Ribosomal Protein L38e and a Nanobody: A Study in Side-Chain Replacement

The target was ribosomal protein L38e, a small protein of the large ribosomal subunit, in a version assigned to leotiomyceta. The binder was a nanobody, a single antibody domain that reaches its target mainly through three loops, CDR1, CDR2 and CDR3.

Target sequence: MPSQVTDIKEFIEICRRKDASSAHVKKTSPQQIKFKVRCNRYLYTLVLKDQDKAEKLKQSLPPSLTISDVPKKNQKGKRVAK

Starting binder sequence: QVQLQESGGGLVQAGGSLRLSCTASGRTSSIAAMGWFRQAPGKEREFVATVLKIVPLADYADSVKGRFTISRDNAKNTVYLQMNSLKPEDTAVYYCAAALRGFVGNPRYYQYWGQGTQVTVSS

Modelled complex:
């Protein structure tokens, strides 16, 4: 099961783990921004309501962690093979 | 741009305490973390402590854990370093630094730096 985290500090600590491999951010509505971090065993999810707080969270994640936005537009082809 | 101004350095006996302050001005909304590094003569600059802006999450070098405490007053764009139980090995120039991305102990991720303040601990 996906693990939902409600505390921003806890989410940042998970993102700092050595087994955190990637993160992605999706704005699902004007008041719902989802952050997900993939670790070896679990996908951890944090949901934020505030766009400003979401931008500051992106800034606060470790620079070594790859962060991607979920594509809003379908991109066909093999340009993003990895 | 961001400017950093340190204060609070000085001479203190071993076992004593000092409190450093650093105030940021300019485009401070872009700062994700602020912290302290130090450099003793003939040594590389080393990480001391850092704290995030968004939440009170701090990180410390092993050599200062339990003796130093970093804190932040976001309304004043100021960070403090409370240094207790000081040792002669803590003698260095202490630099305030600000990062635009999440904090790490590597100085290369800190884009803005203060001029430094001397801390001298006598035995």
């Amino acid at each position: 099961m996906p693990s939902q985290v409600t505390d921003i500090k806890e989410f940042i600590e998970i993102c700092r783990r050595k087994d955190a491999s990637s993160a992605h951010v999706k704005k699902t509505s004007p008041q719902q921004i989802k952050f997900k971090v993939r670790c070896n065993r679990y996908l951890y999810t944090l949901v934020l309501k505030d766009q400003d707080k979401a931008e500051k969270l992106k800034q606060s994640l470790p620079p070594s962690l790859t962060i991607s936005d979920v594509p809003k537009k379908n991109q066909k082809g093999k340009r993003v093979a990895k | 741009q961001v400017q950093l101004q340190e204060s609070g350095g000085g001479l203190v006996q071993a076992g004593g305490s000092l409190r450093l302050s650093c105030t940021a001005s300019g485009r401070t909304s872009s700062i994700a973390a602020m912290g302290w590094f130090r450099q003793a003569p003939g040594k590389e600059r080393e990480f001391v402590a850092t704290v995030l802006k968004i939440v009170p999450l701090a990180d410390y070098a092993d050599s200062v854990k339990g003796r130093f405490t970093i804190s932040r007053d976001n309304a004043k764009n100021t960070v403090y370093l409370q240094m207790n139980s000081l040792k002669p090995e803590d003698t260095a120039v202490y630099y305030c630094a600000a990062a635009l991305r999440g904090f790490v102990g590597n100085p290369r991720y800190y884009q803005y730096w203060g001029q430094g303040t001397q801390v001298t601990v006598s035995s």

Residues are numbered sequentially along each chain as shown. All structures here are computed models, and every binding outcome is likewise a computed estimate that no experiment has tested.

The site on the target combined helix and loop. One helix presented Ile8, Lys9, Ile12, Glu13 and Arg16, a greasy strip edged with charge. A second presented Lys56, Leu57, Gln59 and Ser60, and ran into a loop of Leu61, Pro62 and Pro63. In the starting model, the binder's CDR2 covered the helices: Leu52 lay against target Ile12 and Ser60, Ile54 against Lys56 and Leu57, Val55 against Ile8 and Lys9, and Leu57 against Ile12 and Glu13, while Asp59 formed a salt bridge with Arg16. From CDR1, Ala32 rested on Gln59. In CDR3, Gly102 made a backbone-to-backbone hydrogen bond with Gln59, Phe103 covered Arg16, and Val104 and Tyr109 both met Pro63.

Each trial changed the working design, meaning the best design so far, and its edits were carried forward only if the result was predicted to be better.

Trial 1. The edit was threonine in place of Val104, in CDR3. Predicted binding held steady, and the working design stayed as it was. Val104 had packed against target Pro63, and Thr104 did the same; nearby, the binder's Asp59 added packing against Arg16. Threonine and valine are similar in size and shape, which probably explains why the exchange cost so little.

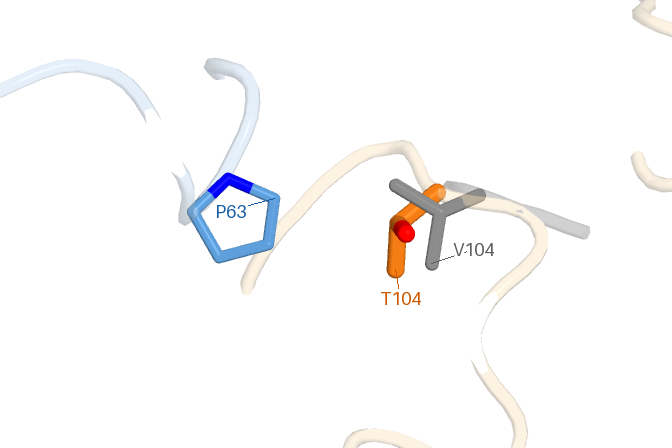
Threonine in place of Val104, beside target Pro63; the old side chain is gray, the new one orange and the target's residues blue. Only one of the repeated predictions is pictured each time, with dashes for its possible hydrogen bonds; the text follows the consensus of the predictions, so the two can differ.

Trial 2. Three edits were made together: isoleucine in place of Ser30 in CDR1, and leucine in place of Arg101 and arginine in place of Phe103 in CDR3. With them, the binder was predicted to hold the target far less firmly, and they were not kept. Ser30 had touched Gln59 only lightly, Arg101 had brushed the loop around Pro63, and Phe103 had covered Arg16. The variant gave no reliable model of the complex, so its new contacts cannot be read. One likely contributor is Arg103, which would bring a positive charge towards the target's own Arg16, but the trial does not separate the three edits.

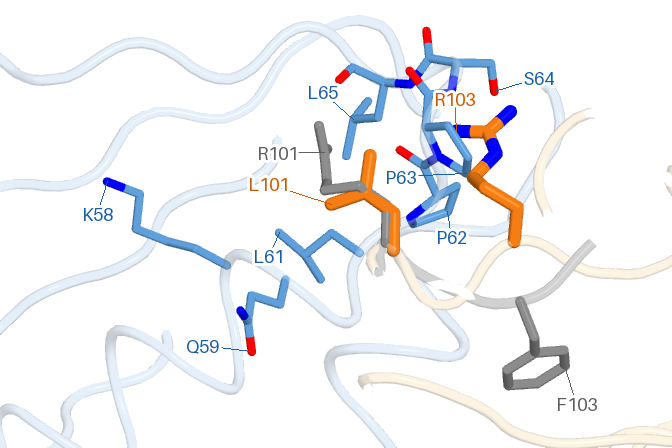
Leucine in place of Arg101 and arginine in place of Phe103, laid onto the earlier design's pose near target Gln59, Leu61, Pro62 and Pro63.

Trial 3. The edit was isoleucine in place of Gly102, in CDR3. This variant was predicted to be a worse binder than the working design, which was retained. Gly102 had joined its backbone to that of target Gln59, and with isoleucine the model no longer placed the binder dependably. Glycine has no side chain, so the likeliest reading is that a bulky one had little room so close to the target.

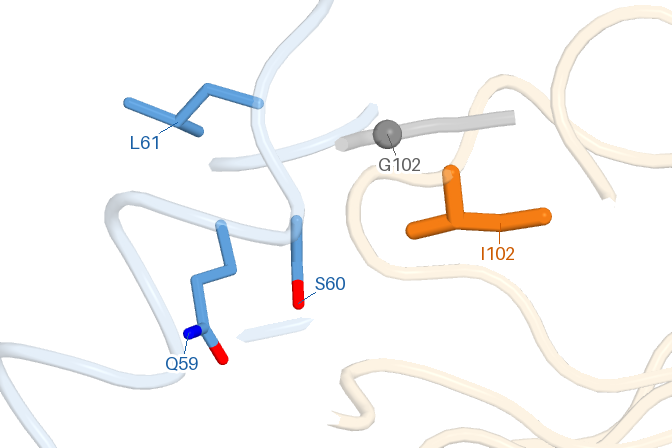
Isoleucine in place of Gly102, near target Gln59, Ser60 and Leu61.

Trial 4. The edits were asparagine in place of Leu52 and tyrosine in place of Leu57, both in CDR2, and leucine in place of Tyr109 in CDR3. Predicted binding dropped sharply, and the working design was unchanged. Leu52 had packed on Ile12 and Ser60, Leu57 on Ile12 and Glu13, and Tyr109 on Pro63; none of these contacts could be traced in the variant, which lacked a trustworthy pose. Polar asparagine is a poor match for greasy Ile12 and may have contributed, though the shares of the three edits remain unknown.

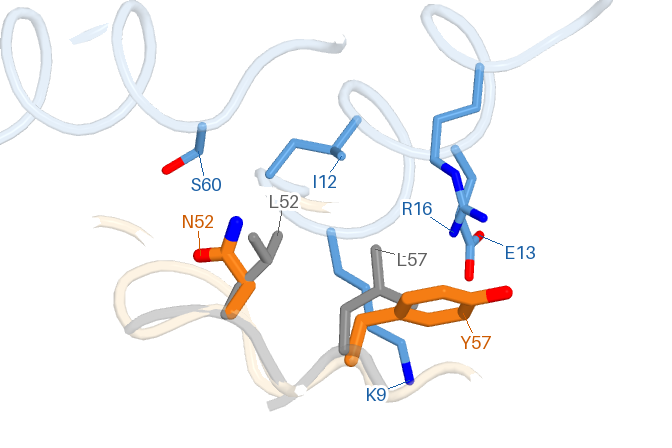
Asparagine in place of Leu52 and tyrosine in place of Leu57, laid onto the earlier design's pose near target Ile12, Glu13 and Ser60.

Trial 5. The edits were isoleucine in place of Leu52, phenylalanine in place of Leu57 and proline in place of Val104. With these, the binder was predicted to hold the target less firmly, and none was adopted. Ile52 lost Ser60 and kept only a slight touch on Ile12. Phe57 kept Ile12 and Glu13 and added Lys9, while Pro104 still met Pro63. Elsewhere, Ile54 gained Lys53 and Phe103 gained Ile12. The weakened contact at position 52 may have outweighed these gains, but the edits were not tested apart.

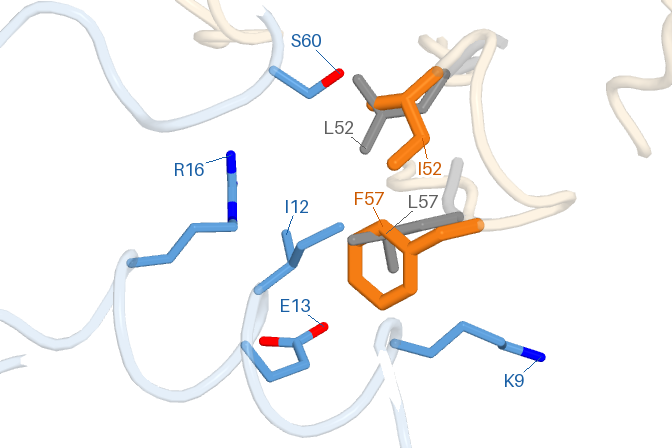
Isoleucine in place of Leu52 and phenylalanine in place of Leu57, near target Lys9, Ile12, Glu13 and Ser60.

Trial 6. The edit was methionine in place of Phe103, in CDR3. The variant was predicted to be a better binder than the working design and replaced it. Phe103 had packed on target Arg16; Met103 kept that packing, and its backbone added a hydrogen bond to Arg16. Methionine's slim, flexible side chain may have let the loop settle closer. As this was a single edit, the predicted gain belongs to it.

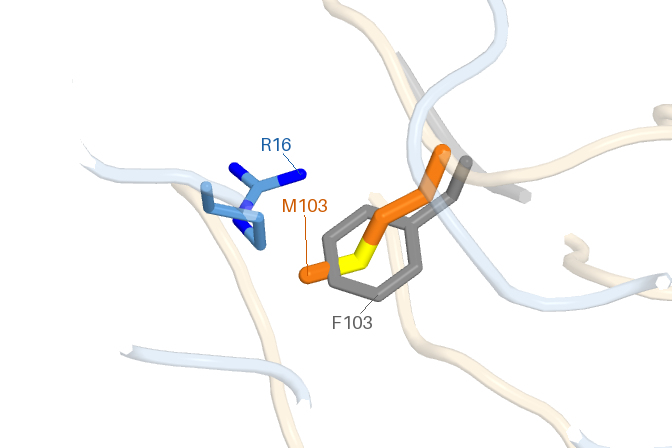
Methionine in place of Phe103, beside target Arg16.

Trial 7. The edits were leucine in place of Ile54 and phenylalanine in place of Pro56, in CDR2, with threonine in place of Val104 in CDR3. Predicted binding rose, and all three edits joined the working design. Leu54 kept Lys56 and Leu57 and reached Ser60 as well. Pro56 had only grazed Lys9, whereas the backbone of Phe56 formed a hydrogen bond to it. Thr104 remained on Pro63, Gly102 gained a backbone-to-backbone hydrogen bond with Leu61, and Val55 lost Ile8. Since the threonine edit had looked neutral alone in trial 1, the gain more probably came from the CDR2 pair, though the two were not separated.

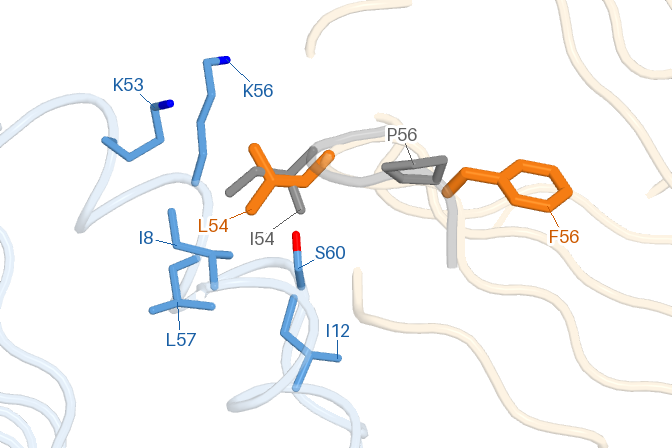
Leucine in place of Ile54 and phenylalanine in place of Pro56, near target Lys56, Leu57 and Ser60.

Trial 8. The edits were threonine in place of Ala33 in CDR1, isoleucine in place of Leu57 in CDR2 and leucine in place of Tyr109 in CDR3. With them, the binder was predicted to hold the target more firmly, and all three were carried forward. Residue 33 had no steady contact with the target before or after. Ile57 kept Lys9, Ile12 and Glu13 and added Arg16, while Leu109 packed on Pro63 as Tyr109 had. Against this, Gly102 lost its bond with Leu61 and Met103 its packing on Arg16. The wider reach of Ile57 is the clearest gain in the model, but the contacts do not fully account for the result.

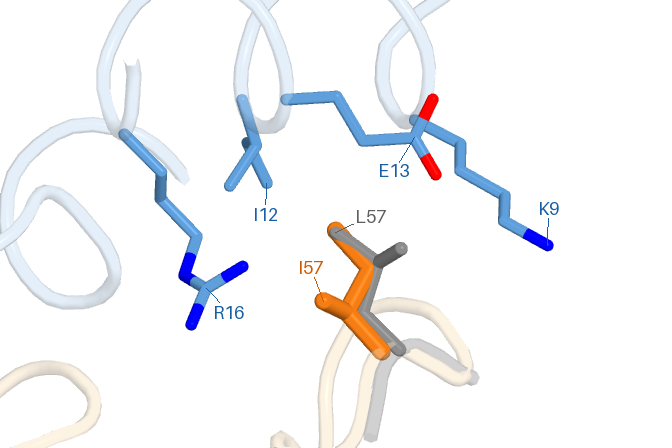
Isoleucine in place of Leu57, near target Lys9, Ile12, Glu13 and Arg16.

Trial 9. The edits were isoleucine in place of Leu54, phenylalanine in place of Met103 and tyrosine in place of Leu109, each restoring a starting residue. This variant was predicted to be a far worse binder than the working design, which stood. Ile54 kept Lys56 but lost Leu57 and Ser60. Phe103 packed on Arg16 and gained a backbone-to-backbone hydrogen bond with Leu61, Tyr109 stayed on Pro63, and Arg101 lost its packing there. The shrunken contact at position 54 may be part of the cause, yet the size of the fall exceeds what the contacts explain.

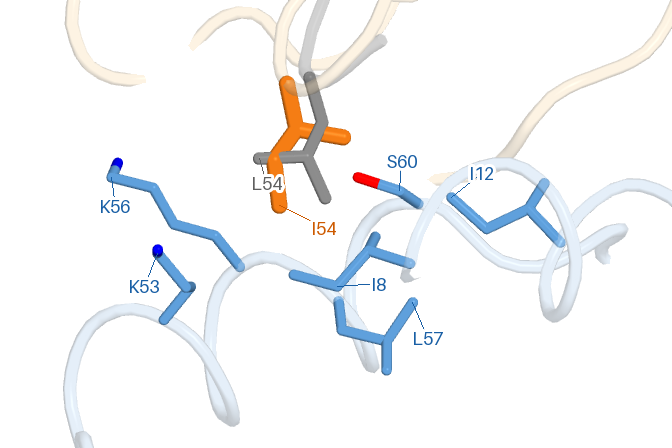
Isoleucine in place of Leu54, near target Lys56, Leu57 and Ser60.

Trial 10. The edit was asparagine in place of Gln111, late in CDR3. Predicted binding was about the same, and the edit was not carried forward. Neither residue had a steady contact with the target. The two side chains are chemically alike, differing by one carbon in length, so little change would be expected.

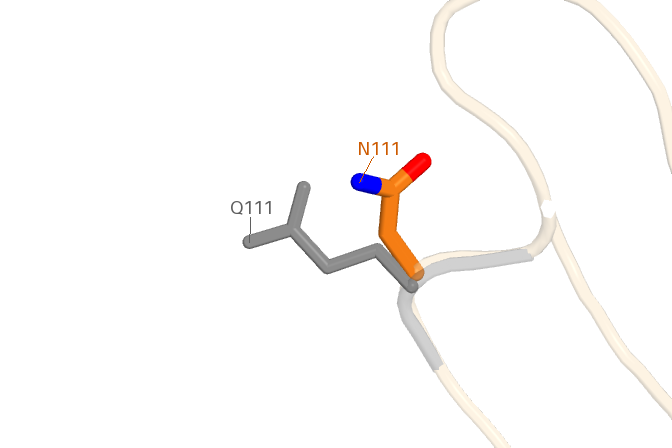
Asparagine in place of Gln111, with no target residue close enough to be drawn.

Trial 11. The edits were glycine in place of Ser30 in CDR1, tyrosine in place of Phe56 in CDR2 and isoleucine in place of Leu100 in CDR3. With these, the binder was predicted to hold the target about as firmly, and the working design was left alone. Residues 30 and 100 each kept a backbone hydrogen bond to Gln59, and residue 56 kept its own to Lys9. Met103 regained packing on Arg16, while Leu54 lost Ser60. Bonds made by the backbone can survive a change of side chain, which probably explains the tolerance.

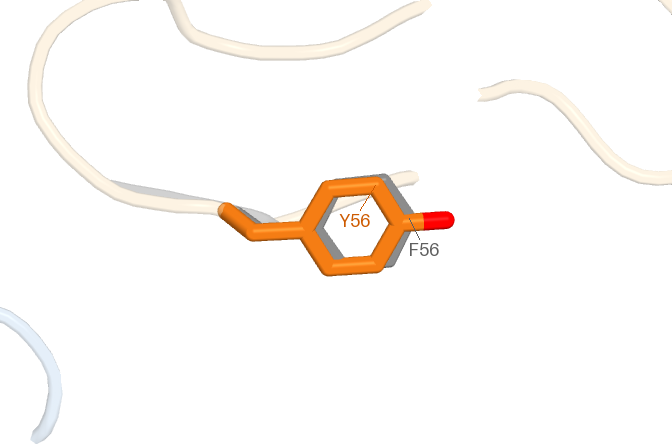
Tyrosine in place of Phe56, with no target residue close enough to be drawn.

Trial 12. The edit was threonine in place of Ser29, in CDR1. The variant was predicted to be about as good a binder as the working design, which did not change. Ser29 had made only glancing contact with Lys56, and so did Thr29. The two residues are both small and polar, and so slight a contact probably carried little weight.

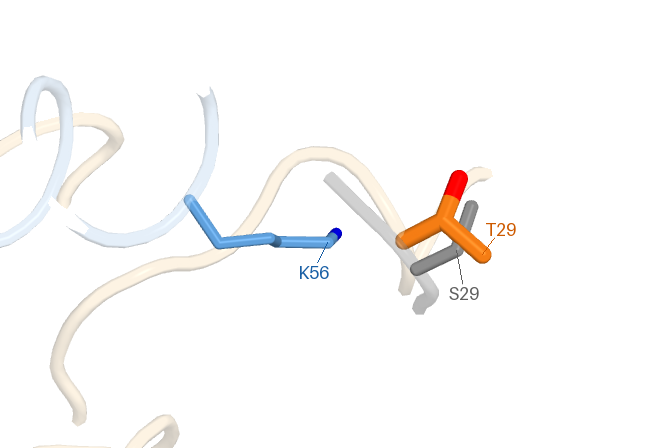
Threonine in place of Ser29, near target Lys56.

Trial 13. The edits were leucine in place of Ile57 in CDR2, with tyrosine in place of Arg101 and serine in place of Gly105 in CDR3. Predicted binding dropped, and the edits were set aside. Leu57 kept Lys9, Ile12 and Glu13 but lost Arg16. The side chain of Arg101 had hydrogen-bonded to the backbone of Pro63 and packed on it; Tyr101 kept only the packing. Residue 105 had no steady contact in either form. Gly102 regained its bond with Leu61 and Met103 its packing on Arg16. The losses at 57 and 101 may together have outweighed these gains.

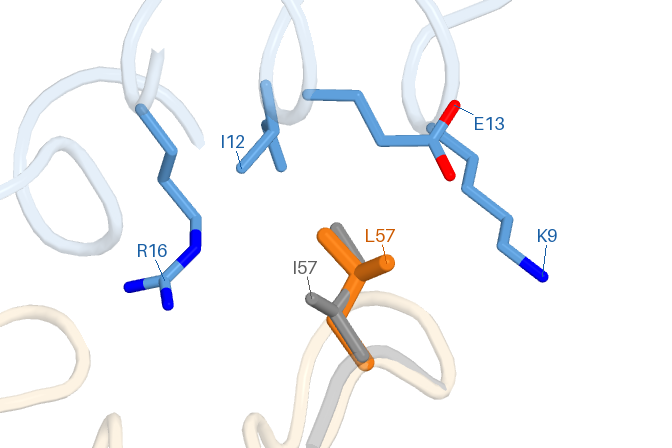
Leucine in place of Ile57, near target Lys9, Ile12, Glu13 and Arg16.

Trial 14. The edit was glutamate in place of Arg101, in CDR3. With it, the binder was predicted to hold the target far less firmly, and Arg101 was retained. Arg101 had both bonded to the backbone of Pro63 and packed against it, and the variant yielded no dependable pose. Glutamate is shorter and carries the opposite charge, so it was probably unable to stand in for arginine. Here a single edit accounts for the whole predicted loss.

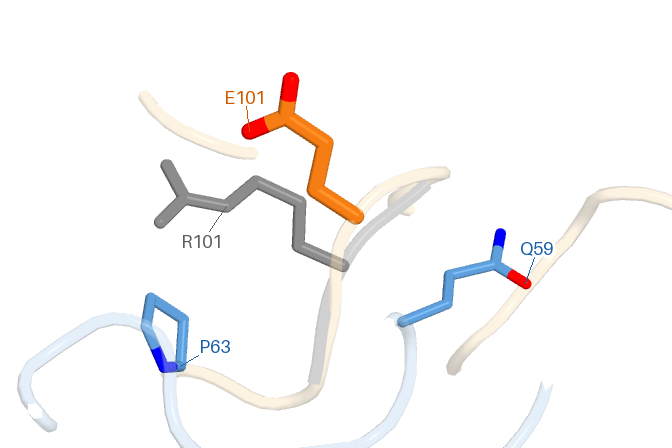
Glutamate in place of Arg101, laid onto the earlier design's pose near target Gln59 and Pro63.

Trial 15. The edit was asparagine in place of Gly102, in CDR3. This variant was predicted to be a worse binder than the working design, so glycine remained. Asn102 kept the backbone-to-backbone bond with Gln59, and its side chain added a hydrogen bond to the backbone of Ser60 and packing on Ser60 and Leu61. Val55 also regained Ile8. But Ser30 lost its backbone bond to Gln59, and both Leu52 and Leu54 lost Ser60. The added bulk may have pushed these neighbors aside.

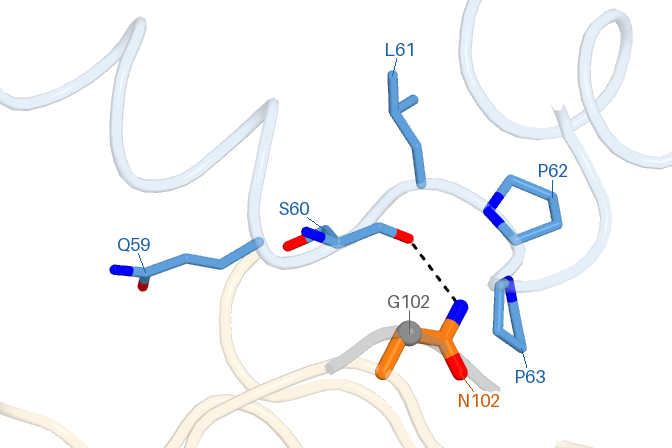
Asparagine in place of Gly102, near target Gln59, Ser60 and Leu61.

Trial 16. The edits were glutamate in place of Phe56 and tyrosine in place of Ile57 in CDR2, with isoleucine in place of Arg101 in CDR3. Predicted binding dropped sharply, and the working design stood. Glu56 lost the backbone bond to Lys9 and merely grazed it. Tyr57 kept all four of its partners, Lys9, Ile12, Glu13 and Arg16. Ile101 still packed on Pro63 but, having no polar group in its side chain, could not keep the hydrogen bond there. Leu54 also lost Ser60, and Thr104 and Leu109 lost Pro63. The damage was spread widely, and no single edit can be held responsible.

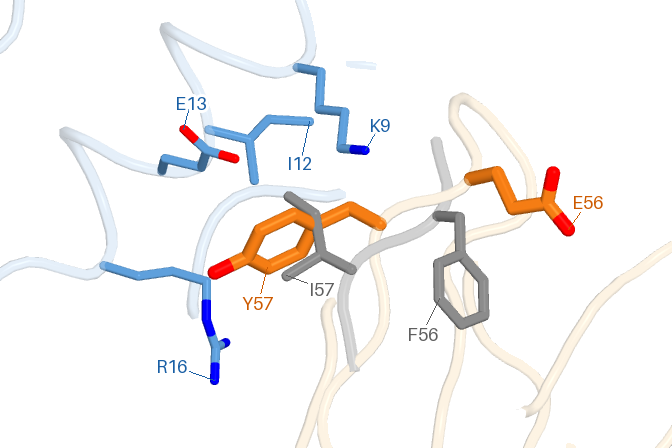
Glutamate in place of Phe56 and tyrosine in place of Ile57, near target Lys9, Ile12, Glu13 and Arg16.

The best design overall was therefore the one reached in trial 8, predicted to bind far better than the start. It carried seven edits: Thr33, Leu54, Phe56, Ile57, Met103, Thr104 and Leu109.

Final binder sequence: QVQLQESGGGLVQAGGSLRLSCTASGRTSSIATMGWFRQAPGKEREFVATVLKLVFIADYADSVKGRFTISRDNAKNTVYLQMNSLKPEDTAVYYCAAALRGMTGNPRLYQYWGQGTQVTVSS

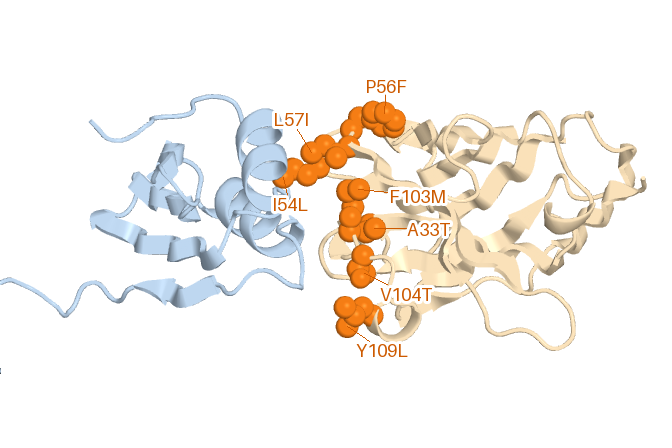
The whole final complex, with the target pale blue, the binder pale orange and the side chains that differ from the start as orange spheres.

What this target wants from a binder, as far as the predictions go, is a greasy CDR2 across its helices and a compact, well-anchored CDR3 against its loop. In CDR2, they favor leucine at 52 and 54 and isoleucine at 57, facing Ile12, Leu57 and the chains around them, although every change at these positions was tested alongside others. Position 56 served through its backbone bond to Lys9: phenylalanine and tyrosine both kept it, while glutamate, in a mixed trial, did not. Asp59 paired with Arg16 throughout the final design's interface and was never varied, so keeping it is prudent rather than proven.

In CDR3, the clearest advice comes from single edits. Glycine is favored at 102, where both isoleucine and asparagine were predicted to weaken binding, the latter despite new contacts. Arginine is favored at 101, where its long side chain can both bond to and pack on Pro63; glutamate there was predicted to be very costly, and no trial that replaced this arginine improved the design. Methionine is favored over phenylalanine at 103. Position 104 accepts valine or threonine against Pro63. Position 109 stays unsettled, since leucine appeared in both a better and a much worse combination.

The predictions advise against bulk at 102, loss of the arginine at 101 and, more tentatively, a polar residue at 52 or a positive charge at 103 facing Arg16. They also teach caution in counting contacts: a new hydrogen bond did not rescue asparagine at 102, because contacts gained in one place can be paid for in another.